The binder covered a patch of FixH, a protein from Alistipes, where strands and loops meet. The strands offered isoleucine, methionine and tyrosine side chains along with positively charged residues, and the loops added a proline, another isoleucine and backbone groups available for hydrogen bonding.

Target sequence: METWTFIISAAALAVSLYTYFAHDRKLKQQERLINSYQLKQLQEEEQANKKADIRAEISQNTKGPRTLRIWNNGRAVARNIRVEGLDVEGLIVMNDEIFPYEIMNPQDDAELKLYLTIGCPQKLTLKLIWDDESGQDNVTTKVITL

Starting design, a helical minibinder of 76 residues: HSKFYDFFKRDVEELERAMERVPPSERAYFIKPKAEDVLGNIEAYLEEAGEPDENIRMAMEEMPRDLRRLIREAAQ

A model of the two together, with the target as the first chain:
Amino acid sequence: METWTFIISAAALAVSLYTYFAHDRKLKQQERLINSYQLKQLQEEEQANKKADIRAEISQNTKGPRTLRIWNNGRAVARNIRVEGLDVEGLIVMNDEIFPYEIMNPQDDAELKLYLTIGCPQKLTLKLIWDDESGQDNVTTKVITL
Amino acid sequence: HSKFYDFFKRDVEELERAMERVPPSERAYFIKPKAEDVLGNIEAYLEEAGEPDENIRMAMEEMPRDLRRLIREAAQ
């Protein structure tokens, strides 16, 4: 009787179609997951590329004026860089007319000279404020030992 | 106006007062390093920025002489 041969052939075809569409659907799902992961990495890289990183350090000399160096250690341009905390008794700052500093590219710097009186505080708390592509009025605080 | 003249003069006067208060055996430790720091400040200011008022500049140029004397006395 040829009836069971037809049933087996129909079942084989159904299994083949099911298997084909199941694998195709699974492969497309894996593609979407990989693409979303790559998109996340690109978005995280774009976020990092939007940020400047303004830092400060003081010279280690023990005689004469100190040099305060401010630089951009980030990936983005910093704009409108402002410094607070230099208006303390016993300290005169030279070259502070450069602030607000309009544009500081990555790895660029600026230097100030600090003249200390004998009674000057041992340390300063500086507030560094800047704008970049990630936002306005970004702030970091640095304690400098004179 | 010269904030720097008043700033430096105050330090020189404080060092002169300190010479009277600090025992001779301790002057090289407490006074000499500070006097050298102030001398460095004055010399750097005069060389790099300069004082525009000639009368103030001439008065300021006398301070290194006073400081070198104090350094010598503190080292003895």

All structures and effects on binding were computed, not measured. The binder met the target with its first two helices. Each mutant was made from the reference, meaning the best design up to that point, and compared with it.

The first mutant, K3Q, replaced a lysine in binder helix 1 that lay against target Ile92. The change was expected to help, and this mutant became the reference. Gln3 made no lasting target contact, and a few interactions disappeared elsewhere, including the hydrogen bond from binder Asp11 to target Thr117 and the salt bridge from binder Glu48 to target Lys113. The contacts did not explain the gain.

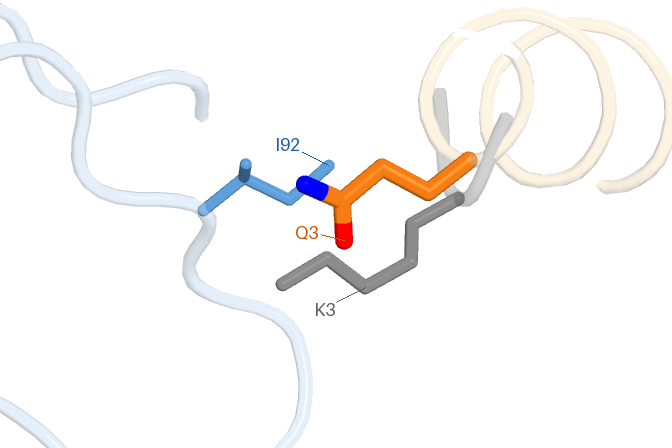
K3Q beside target Ile92, with the old side chain in gray, the new one in orange and the target's residues in blue. Dashes in these pictures mark polar contacts in a single prediction; the text counts only contacts that most of the models share.

In helix 2, A44M lengthened an alanine that rested on target Pro65. This was expected to hurt, and Ala44 stayed. The mutant could not be placed reliably on the target, so its contacts were unknown. Perhaps the space beside the rigid proline suited a methyl group but was too tight for methionine.

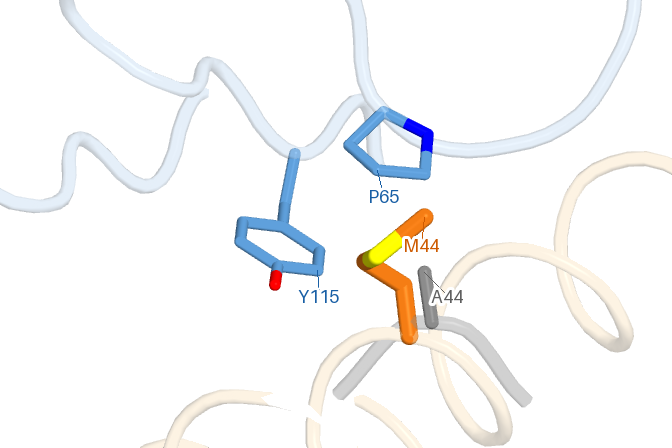
A44M with target Pro65 and Tyr115.

G40F put an aromatic ring on helix 2, where glycine had only grazed target Gly64 and Pro65. The change was expected to hurt and was dropped. Phe40 lay against target Lys63 and Gly64, and some contacts formed elsewhere, but binder Phe4 and Phe8 both lost target Tyr115, and binder Asp37 lost its salt bridge to target Arg66. The ring may have made room for itself by shifting the binder.

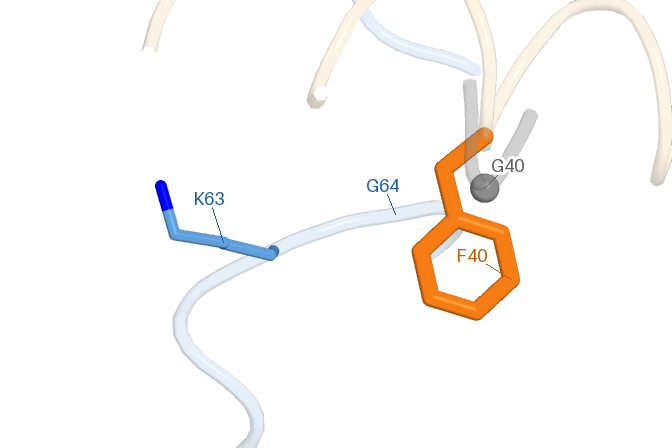
G40F with target Lys63 and Gly64.

Binder Glu48, in helix 2, only brushed target Lys113 in the reference. Exchanging it for phenylalanine, E48F, was expected to hurt badly, and no dependable bound structure emerged. A bulky nonpolar ring was probably a poor neighbor for the charged lysine. A missing salt bridge could hardly be the whole reason, since the reference already lacked it.

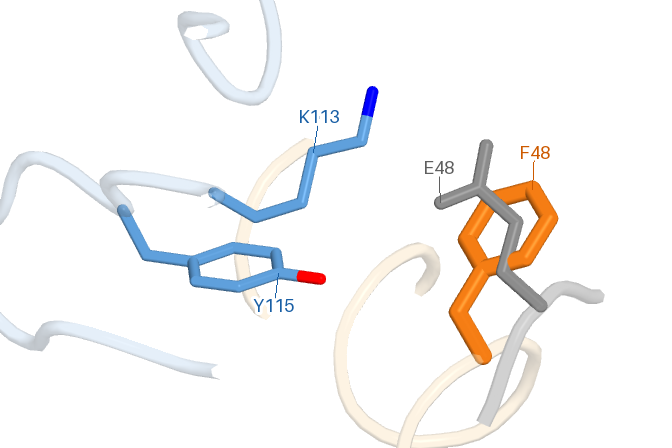
E48F with target Lys113 and Tyr115.

E14R reversed the charge of a helix 1 residue that leaned on target Ile118. It was expected to hurt, so the glutamate remained. The mutant's position on the target was uncertain, leaving open whether arginine's charge or its greater length was responsible.

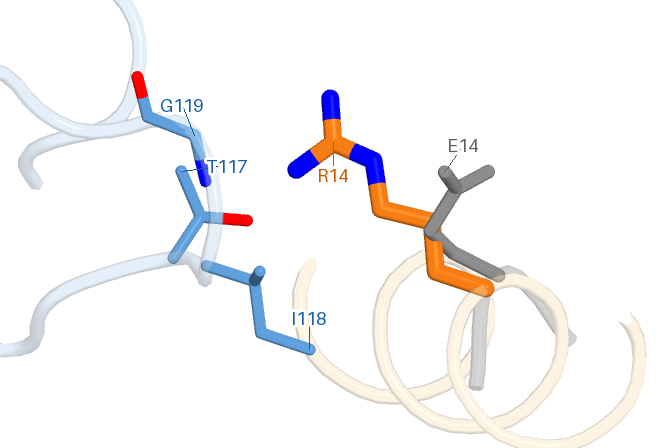
E14R with target Thr117, Ile118 and Gly119.

One turn away, binder Asp11 touched target Thr117 and Ile118 and formed a hydrogen bond to the Ile118 backbone. D11L substituted a nonpolar side chain of similar shape. The change was expected to hurt greatly, and it gave no trustworthy model of the complex. Leucine's side chain cannot form hydrogen bonds, so it may have left a target backbone group without a partner.

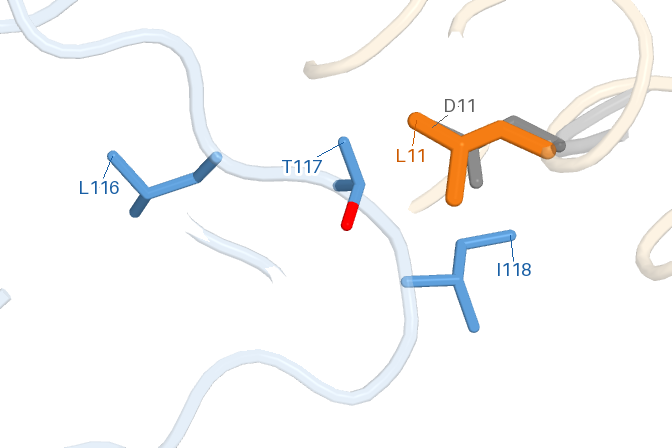
D11L laid onto the earlier design's pose, with target Leu116, Thr117 and Ile118.

Y45L replaced the helix 2 tyrosine that lay across target Met94 and Tyr115. This too was expected to hurt severely, and the binder's placement became unclear. Although hydrophobic, leucine probably lacked the reach and broad, flat face needed to cover both target side chains.

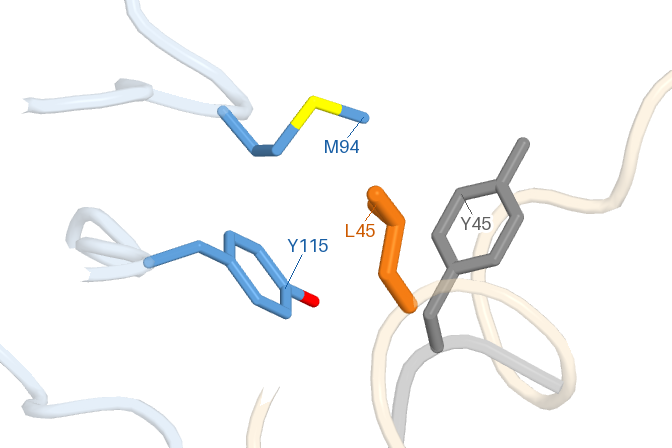
Y45L with target Met94 and Tyr115.

D37N turned a helix 2 carboxylate into an amide. Asp37 had touched target Lys63, hydrogen-bonded to the backbone of target Gly64 and formed a salt bridge with target Arg66. The change was expected to help greatly, making K3Q+D37N the reference. Asn37 formed hydrogen bonds to the target's Arg66 and to the backbones of its Gly64 and Leu116. Elsewhere, binder Glu48 regained its salt bridge, while binder Val38 lost target Ile118. Unlike a carboxylate, an amide can donate hydrogen bonds as well as accept them, which likely let it link the target's loop and strand.

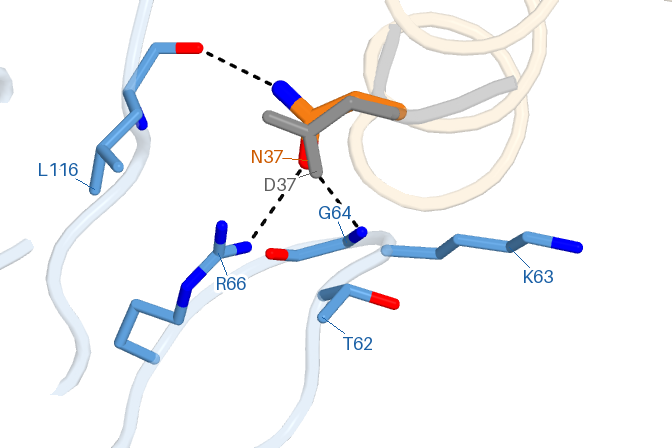
D37N with target Thr62, Lys63, Gly64, Arg66 and Leu116.

Back in helix 1, F8N exchanged a ring that contacted target Tyr115 for a small polar group. It was expected to hurt and was not kept. Asn8 only skimmed target Ile92 and Thr117. Binder Lys34 gained contact with target Ile118, but the losses included the bond from binder Asn37 to target Arg66 and the contact of binder Ala49 with target Met94. The ring may therefore have helped seat both helices.

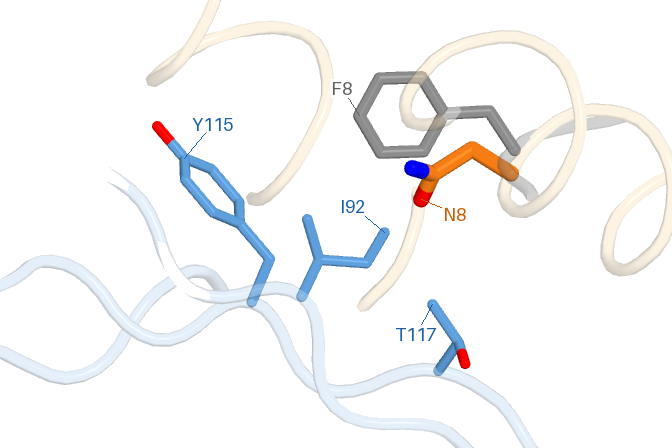
F8N with target Ile92, Tyr115 and Thr117.

D53N neutralized an aspartate in a binder loop that had no persistent contact with the target. It was expected to make little difference, and the reference stood. Asn53 also stayed off the interface. A salt bridge from binder Glu36 to target Lys63 disappeared at no evident cost.

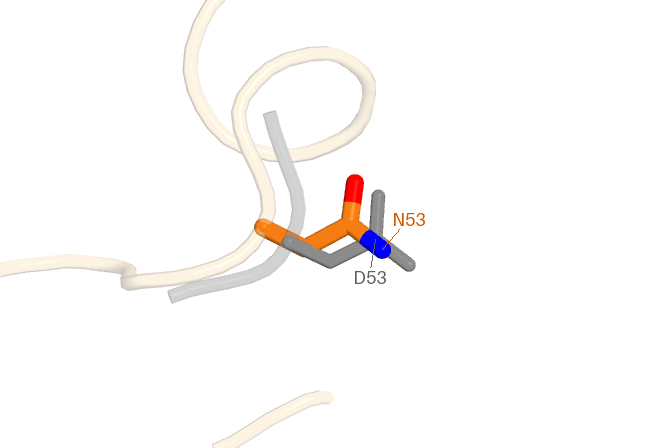
D53N, with no target residue near enough to draw.

F7A cut back a helix 1 phenylalanine that, in the reference, rested on target Ile92. The change was expected to help, and K3Q+F7A+D37N became the reference. Ala7 made only glancing contact with target Ile92 and Thr117, and the salt bridges of binder Glu36 and Glu48 were lost. No new interaction accounted for the gain, although a smaller side chain may have let the helix settle more easily.

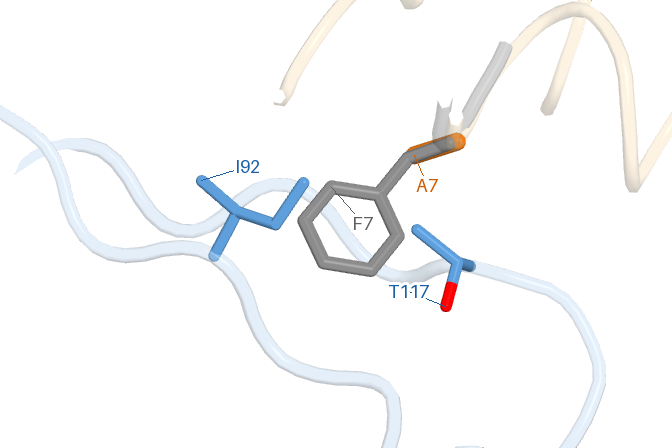
F7A with target Ile92 and Thr117.

Binder Phe4, in helix 1, sat against target Ile92, Met94 and Tyr115, and F4Y added a hydroxyl to its ring. This was expected neither to help nor to hurt, so Phe4 stayed. Tyr4 touched the same residues, suggesting that the shared ring did the work.

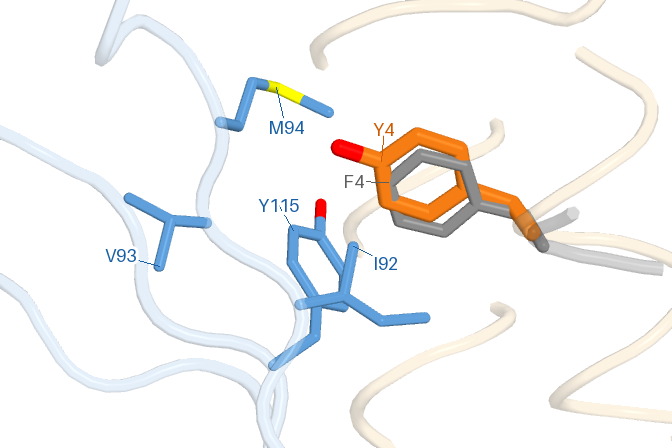
F4Y with target Ile92, Val93, Met94 and Tyr115.

E61R reversed a charge on binder helix 3, at a position with no regular target partner. Essentially no effect was expected, and the change was set aside. Arg61 found no partner either, probably because it lay too far from the target.

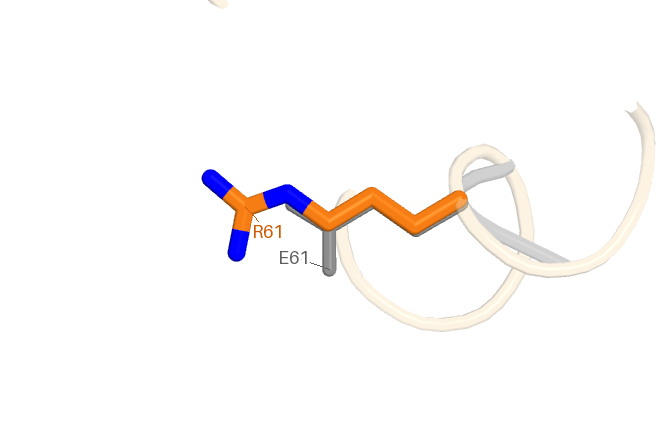
E61R, with no target residue within drawing range.

The loop change D53N was then made in the reference that carried Ala7, where Asp53 still lay off the interface. Again it was expected to leave binding much the same, and it was not adopted. Asn53 remained out of contact. This time the salt bridge from binder Glu36 to target Lys63 appeared, which again suggested that the pair mattered little.

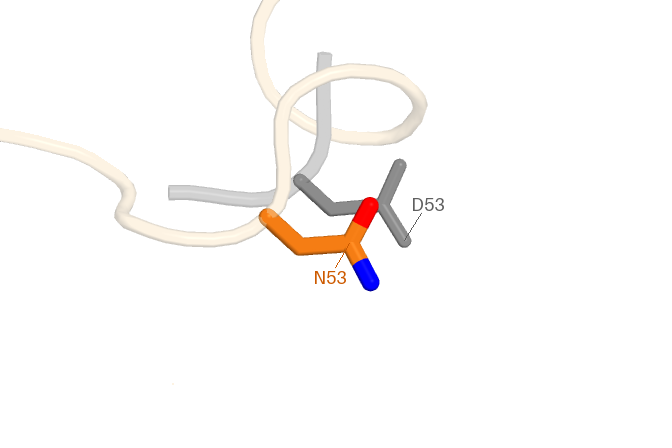
D53N in the Ala7 design, with no target residue close enough to show.

Q3F put a ring in place of the helix 1 glutamine, which by then lightly touched target Ile92. The change was expected to be about neutral, and Gln3 was retained. Phe3 did settle against Ile92, but so had the original lysine. Contact from this position thus seemed unimportant, and the earlier gain may have come from removing the lysine's charge.

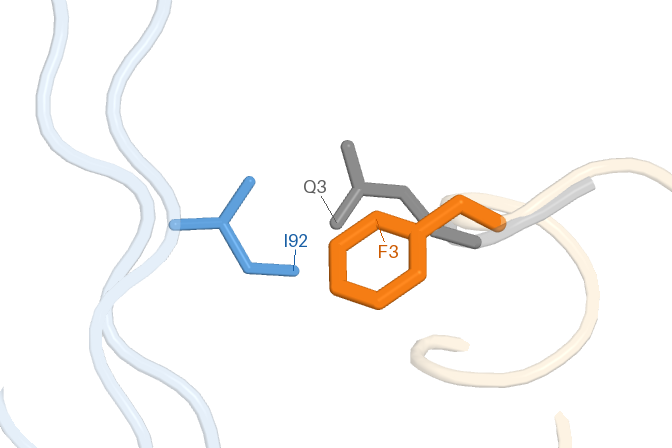
Q3F with target Ile92.

F30H introduced a smaller, more polar ring in helix 2, where phenylalanine had no stable hold on the target. No appreciable effect was expected, and the reference was unchanged. His30 likewise did not engage the target, which probably explained the result.

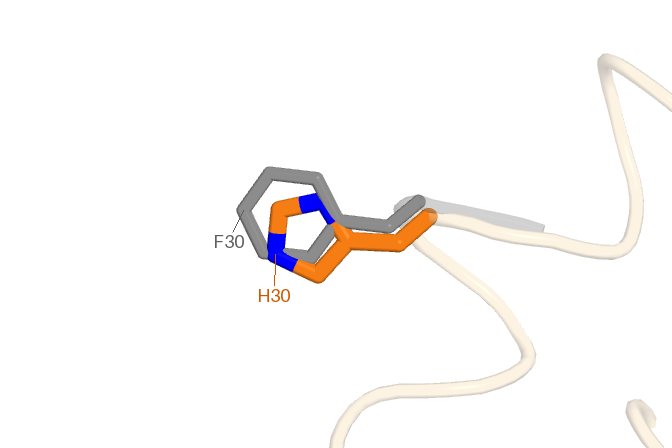
F30H, with no target residue near enough to appear.

The best design overall was K3Q+F7A+D37N. It was predicted to bind far better than the starting design, and its interface was modelled with confidence.

Final sequence: HSQFYDAFKRDVEELERAMERVPPSERAYFIKPKAENVLGNIEAYLEEAGEPDENIRMAMEEMPRDLRRLIREAAQ

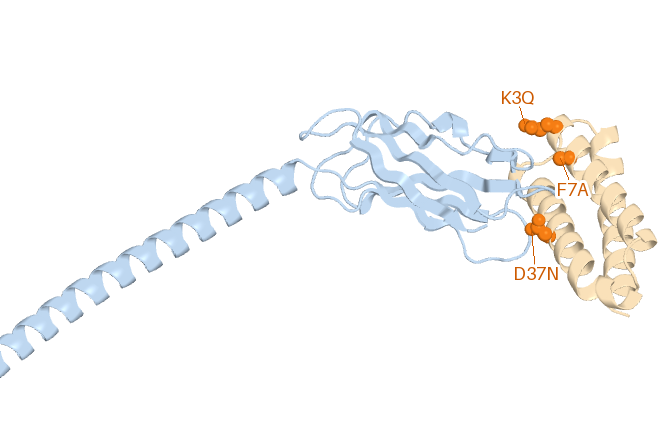
The whole final complex, with the target in pale blue, the binder in pale orange and the side chains changed by K3Q+F7A+D37N as orange spheres.

The predictions favored aromatic side chains over the target's hydrophobic strand surface of Ile92, Met94 and Tyr115: phenylalanine or tyrosine at binder position 4, phenylalanine at 8 and tyrosine at 45. They also favored short polar side chains that hydrogen-bonded to the target backbone, with binder Asp11 reaching target Ile118 and binder Asn37 reaching target Gly64 and Leu116. Binder Asn41 also bonded to the Leu116 backbone, though it was never varied. Around these, binder Glu14 and Leu15 covered target Ile118, while binder Ala44 and Ala49 met target Pro65 and Met94, respectively.

On the binder, the predictions preferred alanine to phenylalanine at position 7 and an uncharged residue to lysine at 3. They disfavored bulk at 40 and 44, facing the target's Gly64 and Pro65 loop, as well as arginine at 14 and asparagine at 8. The changes most to avoid were leucine at 11 or 45 and phenylalanine at 48, while those tried off the interface, at 30, 53 and 61, were expected to do little either way.